# Designing a minibinder against a GNAT acetyltransferase

An aspartate stands out at this site, a negative charge on a strand beside tyrosine and methionine side chains. It belongs to the target, an acetyltransferase (GNAT) domain-containing protein from Pseudomonadota. All structures and outcomes here come from computation, not experiment.

Target sequence: MIRRATADDLARVDLLIKAHPSALMDKGIDQLHEMLEAEDCEILIREDQGFAGFATLHMLYDQVWYLDNFAVDGPGQGQKLIRDMLAVVFDELGAHRLMCDVVFDNAAGMTAMRRAGFTFEGNMRQCWKRGGIWVDCHAFSMLAPEWQKIRG

Starting binder, 64 residues: RFENDQVALKMFLILEQAKRNGVIIRAGPVALRRLAKYVTDEEVEAFAPYLTPESAAHLREAAR

Each round makes replacements in the binder's working design, the best so far, and is judged against it.

## Round 1: Gln6 to Met

Q: Gln6, in the binder's first helix, rests against target Met25 and Tyr66 and hydrogen-bonds to the Cys127 backbone. Does Met bring stronger predicted binding?

A: Yes, and it is carried forward. Met6 gives up the hydrogen bond but touches all three residues, suggesting that this largely nonpolar patch suits a flexible, greasy side chain.

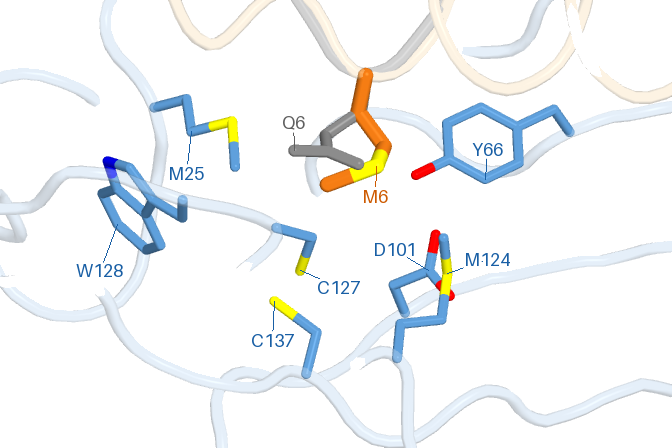
Gln6 to Met near target Met25, Tyr66 and Cys127, with the old side chain gray, the new one orange and target residues blue. Each close-up shows one of several predicted models, with close polar atoms joined by dashes; the text counts only contacts that most of the models share.

## Round 2: Arg33 to His

Q: Arg33, in the second helix, forms a salt bridge with target Glu34. Does His help or hurt?

A: It hurts predicted binding. Shorter and mostly uncharged, His33 only grazes Glu34, and binder Arg34 loses its bridge there too, which probably explains the decline.

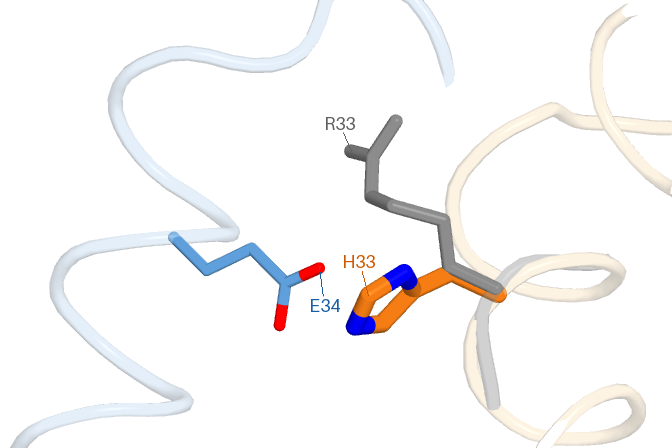
Arg33 to His beside target Glu34.

## Round 3: Leu9 to Arg, Val30 to Thr

Q: Leu9 touches target Met124. Val30, in the second helix, touches target Asp40 and Cys41, and its backbone hydrogen-bonds to Asp40. Is this variant a downgrade?

A: No, it is a predicted upgrade, and both replacements stay. Arg9 reaches Cys127 as well as Met124, while Thr30, similar in shape to Val, adds a hydrogen bond to Asp40. Either could be responsible.

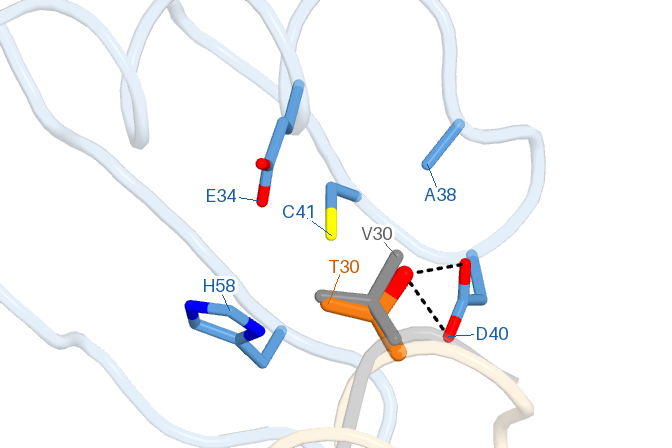
Val30 to Thr near target Asp40 and Cys41.

## Round 4: Ile14 to Phe, Ile25 to Lys, Ala31 to Ile, Arg34 to Asn

Q: Ile14, Ile25 and Ala31 cover target Leu60 and Tyr61 between them, while Arg34 meets target Gln31 and Glu34. Is stronger binding expected?

A: No, predicted binding weakens greatly. Lys25 trades Tyr61 for a salt bridge with Asp62, Phe14 loses Leu60, Ile31 keeps it, and Asn34 makes no lasting contact. Poorer nonpolar coverage may contribute.

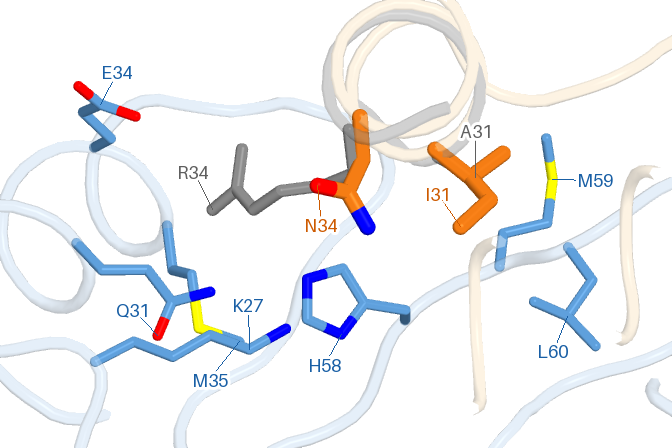
Ala31 to Ile and Arg34 to Asn near target Gln31, Glu34 and Leu60.

## Round 5: Asp5 to His, Lys10 to Glu, Arg26 to Lys, Ala31 to Thr

Q: Asp5 grazes target Lys27, and Lys10 bridges to Asp101 amid Tyr66, Met99 and Met124. Arg26 pairs backbones with target Asp62, and Ala31 touches Leu60. Do these replacements help or hurt?

A: They hurt predicted binding badly. His5 makes only glancing contacts, and Lys26 and Thr31 add hydrogen bonds. Glu10 puts a negative charge beside Asp101, making repulsion the likeliest cause.

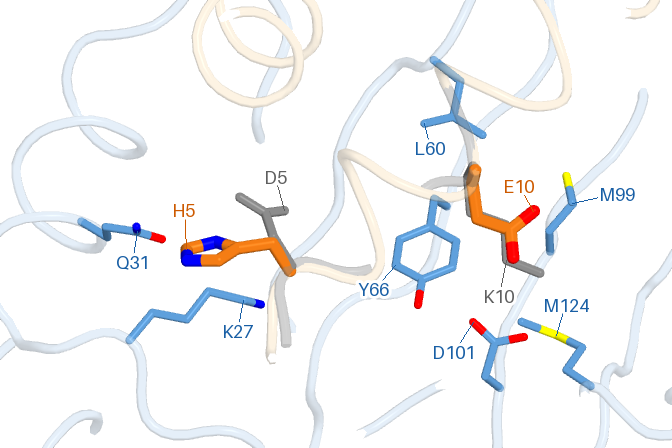
Lys10 to Glu and Asp5 to His near target Asp101, Tyr66 and Lys27.

## Round 6: Arg9 to Leu, Arg34 to Gln

Q: Arg9 lies against target Met124 and Cys127, and Arg34 against Gln31 and Glu34. Should this variant be considered a downgrade?

A: Yes, a large one in the prediction. Both shorter side chains merely brush those partners, so lost reach is a plausible cause.

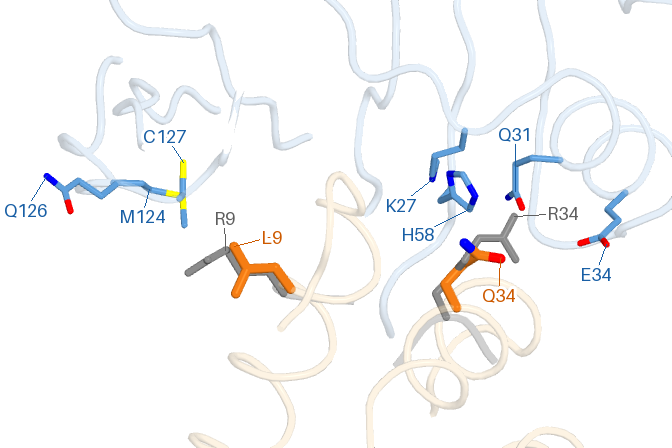
Arg34 to Gln and Arg9 to Leu near target Gln31, Glu34, Met124 and Cys127.

## Round 7: Arg26 to Met, Thr30 to Arg

Q: Loop residue Arg26 pairs backbones with target Asp62, while Thr30 hydrogen-bonds to Asp40 and touches Cys41. Does modelled binding strengthen?

A: No, it weakens. Met26 adds contact with Met59, and Arg30 reaches Gln31, Glu34, Met35 and Ala38. However, the threonine's side-chain bond disappears and binder Arg33 loses Glu34, so Arg30 may be displacing useful interactions.

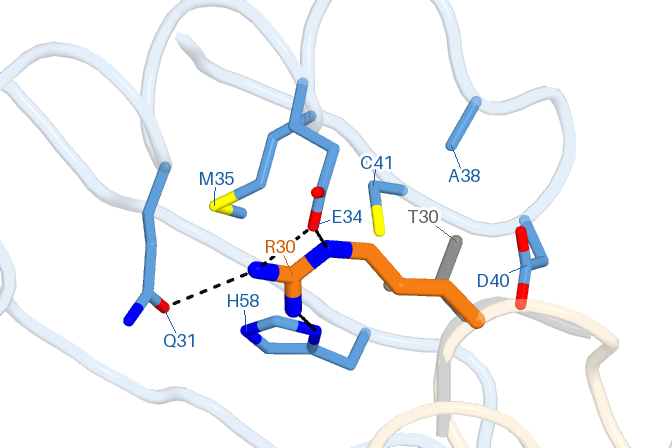
Thr30 to Arg among target Gln31, Glu34, Met35 and Asp40.

## Round 8: His58 to Asp

Q: The binder's His58, in its fourth helix, has no lasting contact with the target. Does Asp help or hurt?

A: Neither, according to the prediction. Asp58 also stays out of the interface, and the working design is unchanged.

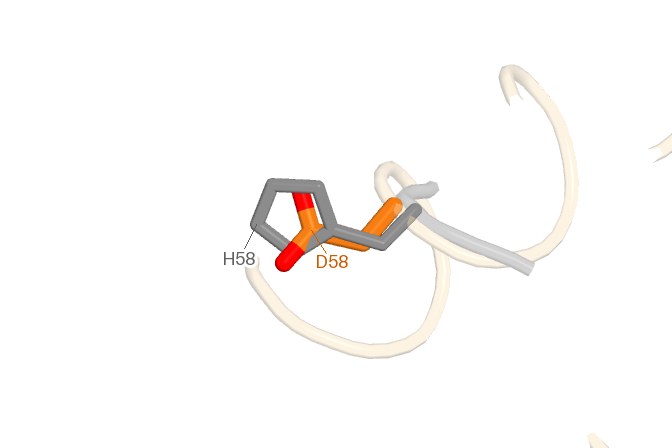
Binder His58 to Asp, with no target residue near enough to draw.

## Round 9: Glu3 to Val, Val7 to Ile, Ala27 to Val, Gly28 to Ala

Q: Val7 touches target His58 and Tyr66, and Gly28 pairs backbones with Leu60. Glu3 and Ala27 only skim the target. Is this a downgrade?

A: No, it is essentially a lateral move in predicted binding and is not adopted. Ile7 adds Leu60 and Ala28 adds Asp40 and Met59, while both new valines remain marginal. Losses at binder Asn4, Ile14 and Pro29 may offset the gains.

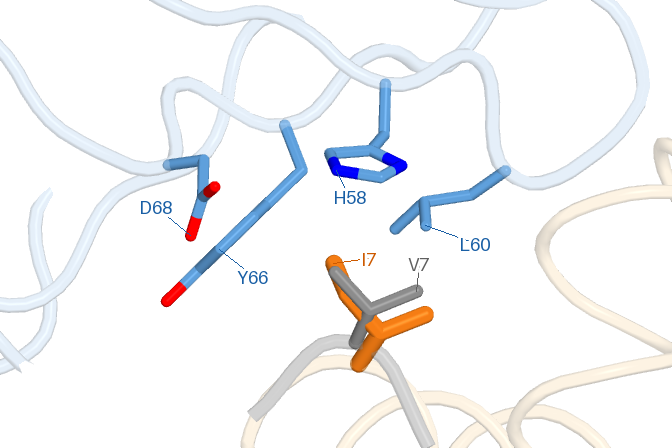
Val7 to Ile near target His58, Leu60 and Tyr66.

## Round 10: Val7 to Tyr, Thr30 to Asp

Q: Val7 sits against target His58 and Tyr66, and Thr30 against Asp40 and Cys41. Does this pair bring stronger predicted binding?

A: No, far weaker. Both new residues hydrogen-bond to target His58, but Tyr7 loses Tyr66 and Asp30 lacks the side-chain bond to Asp40. A bulky ring at 7 or an acid near Asp40 could be responsible.

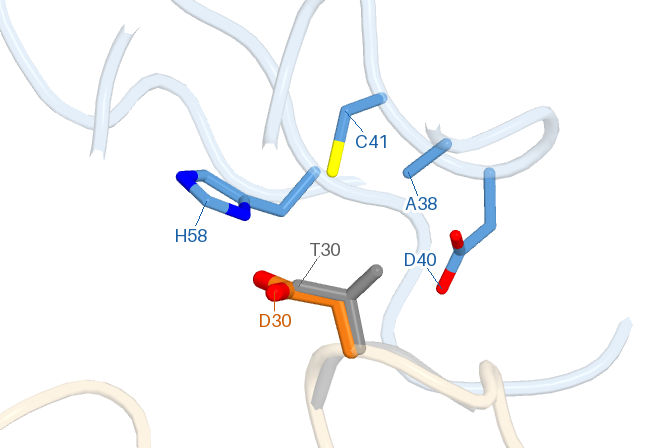
Thr30 to Asp near target Asp40, Cys41 and His58.

## Round 11: Ala27 to Leu, Pro29 to Asp, Thr30 to Ser, Arg34 to Tyr

Q: Ala27 skims target Met59 to Tyr61, Pro29 and Thr30 meet Asp40, and Arg34 meets Gln31 and Glu34. Do the replacements help or hurt?

A: They hurt predicted binding severely. Leu27 stays marginal, and Tyr34 contacts target Gln31 and His58. Asp29 brings like charge to Asp40 while Ser30 loses the hydrogen bonds there, probably loosening the start of the second helix.

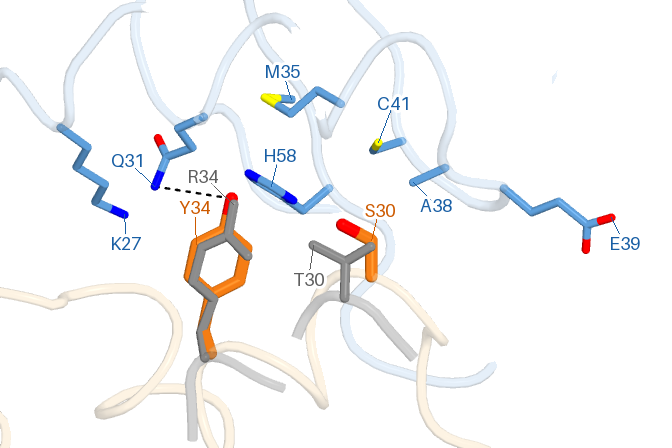
Arg34 to Tyr and Thr30 to Ser near target Gln31, Cys41 and His58.

## Round 12: Arg9 to Phe, Ile14 to Phe, Arg26 to His, Gly28 to Arg

Q: Arg9 touches target Met124 and Cys127, and Ile14 touches Leu60 and Tyr61. Arg26 and Gly28 pair backbones with target Asp62 and Leu60. Is this variant a downgrade?

A: Yes, a steep predicted one. Phe14 gains Met99 and Arg28 bridges to Asp62, but Phe9 makes little contact. His26 still bonds to Asp62 yet loses the backbone pairing, suggesting that the loop has shifted.

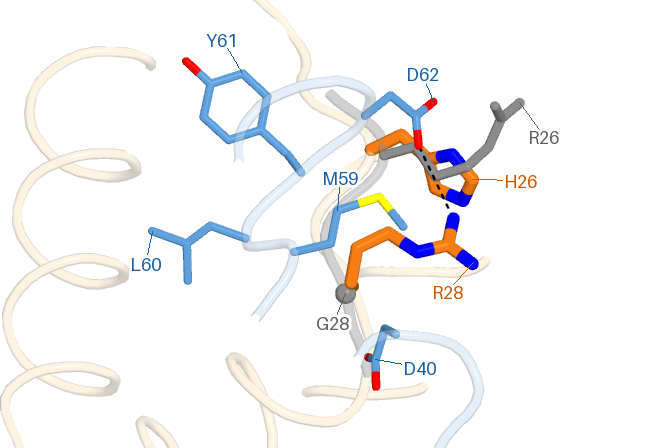
Gly28 to Arg and Arg26 to His along target Met59 to Asp62.

## Round 13: Lys10 to His, Leu13 to Gln, Gln17 to Arg, Arg64 to Gln

Q: Lys10 bridges to target Asp101 amid Tyr66, Met99 and Met124. The other three have no lasting target contact. Is stronger binding expected?

A: Yes, predicted binding strengthens, and all four join the working design. His10 keeps the same neighbors and hydrogen-bonds to Asp101, Arg17 grazes Tyr61, and both glutamines stay clear. The ring may suit this partly nonpolar spot, though its effect is not isolated.

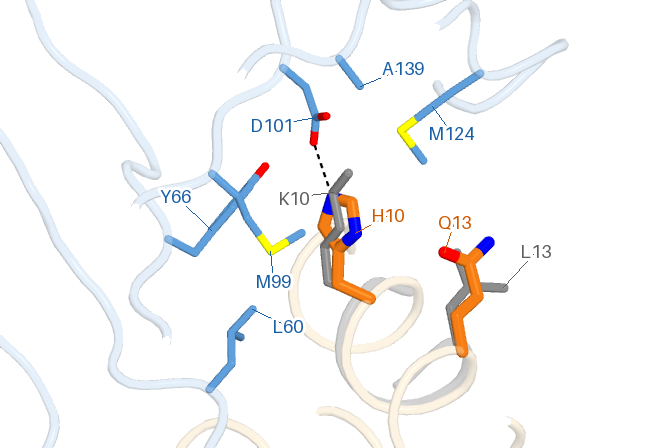
Lys10 to His and Leu13 to Gln near target Tyr66, Met99 and Asp101.

## Round 14: Val7 to Ile, Arg9 to Lys, Arg26 to Leu, Arg33 to Glu

Q: Val7 touches target His58 and Tyr66, Arg9 touches Met124 and Cys127, Arg26 meets Met59 and Asp62, and Arg33 bridges to Glu34. Do these changes help or hurt?

A: They hurt predicted binding. Ile7 keeps its partners, but Lys9 makes only a bond to the Cys127 backbone, and Leu26 retains only its backbone pairing. Glu33 loses Glu34, echoing round 2 and probably contributing.

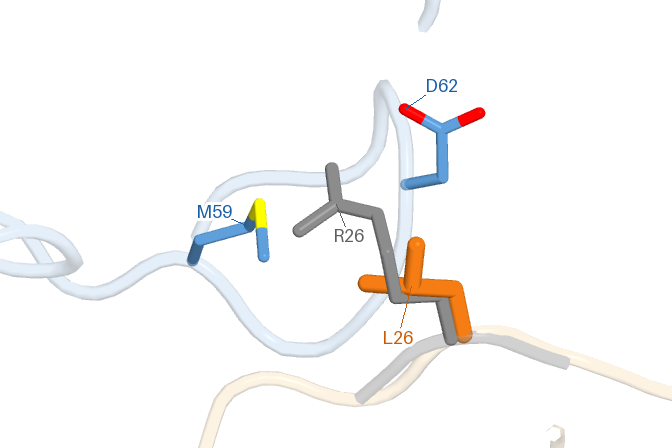
Arg26 to Leu near target Met59 and Asp62.

## Round 15: Glu3 to Lys, Val7 to Met, His10 to Lys, Arg34 to Gly

Q: Glu3 skims target Cys127 and Trp134, Val7 touches His58 and Tyr66, His10 bonds to Asp101, and Arg34 engages Gln31 and Glu34. Is this a downgrade?

A: Yes, a large predicted one. Lys3 stays marginal, Met7 adds Leu60, and Lys10 restores the salt bridge. Gly34 loses its contacts and may destabilize the helix.

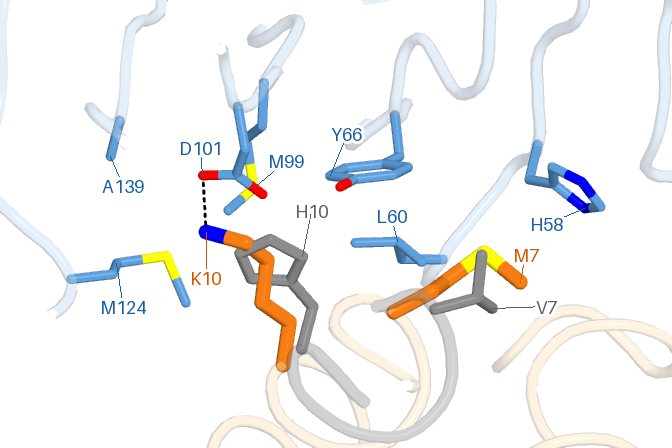
His10 to Lys and Val7 to Met near target Leu60, Tyr66 and Asp101.

## Round 16: Met6 to Arg, Arg9 to Phe, His10 to Lys, Gln64 to Arg

Q: Met6 touches target Met25 and, like Arg9, Met124 and Cys127. His10 bonds to target Asp101, and Gln64 makes no lasting contact. Does modelled binding strengthen?

A: No, it weakens sharply. Arg6 and Lys10 both bridge to Asp101 but lose Met124, Phe9 loses Cys127, and Arg64 stays clear. Two positive charges may be too many for this largely nonpolar patch.

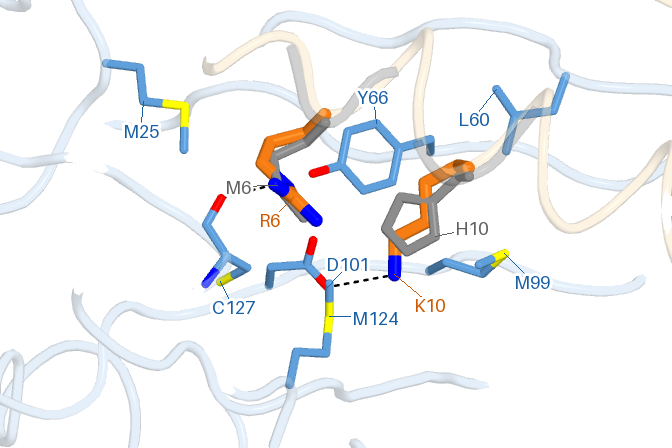
Met6 to Arg and His10 to Lys near target Met25, Asp101 and Met124.

## Round 17: Arg34 to Glu

Q: Arg34 hydrogen-bonds to target Gln31 and bridges to Glu34. Does reversing its charge help or hurt?

A: Neither: predicted binding is about the same, and Arg stays. The new glutamate keeps the Gln31 bond despite like charge nearby, and binder Arg26 gains a bridge to Asp62. The original bridge appears dispensable, so its loss alone is unlikely to explain earlier declines.

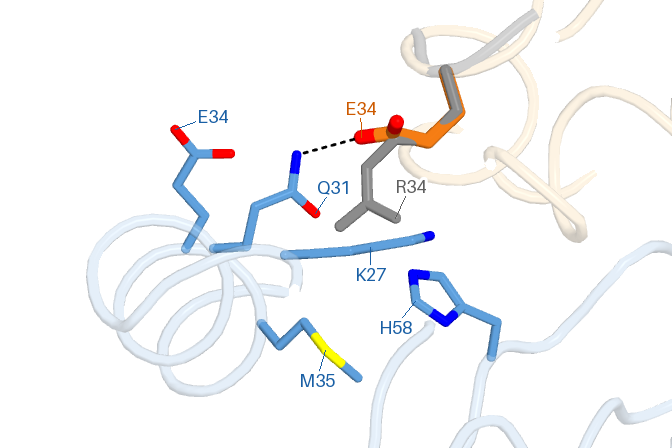
Binder Arg34 to Glu near target Gln31 and Glu34.

## Round 18: Ala27 to Val, Pro29 to Gly, Ala31 to Pro, Arg33 to Tyr

Q: Ala27 skims target Met59 to Tyr61, Pro29 touches Asp40, Ala31 touches Leu60, and Arg33 bridges to Glu34. Should this variant be considered a downgrade?

A: Yes, a large predicted one. The binder cannot be placed reliably, so contacts offer no explanation. Shifting proline further into the second helix may distort it.

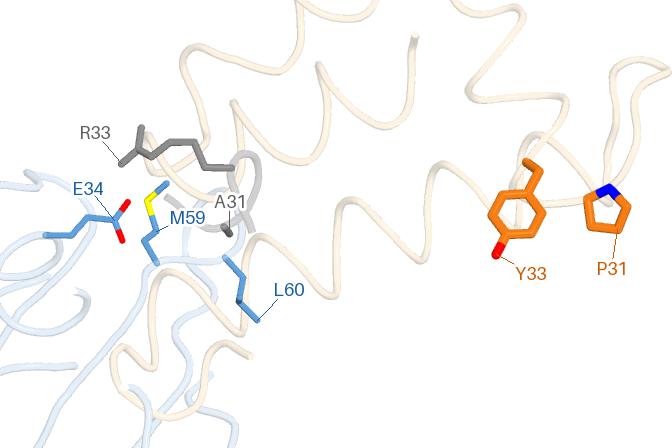
Ala31 to Pro and Arg33 to Tyr, overlaid on the earlier design's pose near target Glu34, Met59 and Leu60.

## The resulting design

The best design comes from round 13 and includes the replacements of rounds 1 and 3. It is predicted to bind far better than the start, with a confidently modelled interface.

Final sequence: RFENDMVARHMFQILERAKRNGVIIRAGPTALRRLAKYVTDEEVEAFAPYLTPESAAHLREAAQ

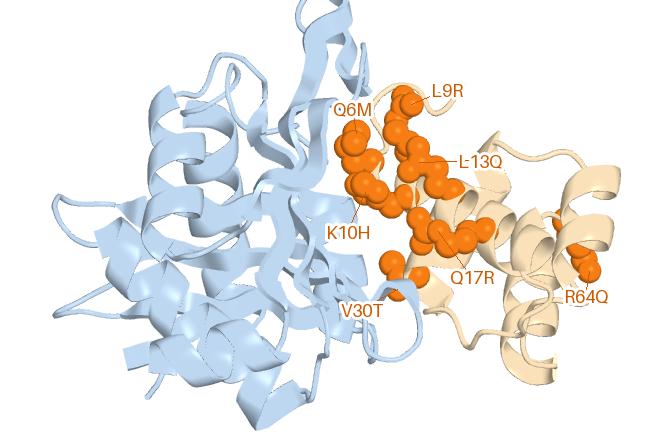
The final complex, with the target pale blue, the binder pale orange and side chains that differ from the start as orange spheres.

## What this target wants

In the binder's first helix, the predictions favor nonpolar Met6 against target Met25, Met124 and Cys127, and a modest aliphatic residue at 7 against His58 and Tyr66. The best design also has long Arg9 over Met124 and Cys127, and His10 bonding to Asp101, though neither was tested alone.

Binder Ile14, Ile25 and Ala31 provide nonpolar cover for target Leu60 and Tyr61. In the loops, Asn4 holds target Trp128 and Lys129, while positions 26 and 28 pair backbones with Asp62 and Leu60. In the second helix, the predictions favor Pro29 and hydroxyl-bearing Thr30 at target Asp40, and Arg33 facing Glu34. Binder position 34 tolerates either Arg or Glu.

The predictions argue against acids at 10, 29 or 30, aromatic rings at 7, 9 or 14, and proline at 31, although all of these came with other replacements. Extra salt bridges are not reliably favored when they cost nonpolar contact or backbone pairing.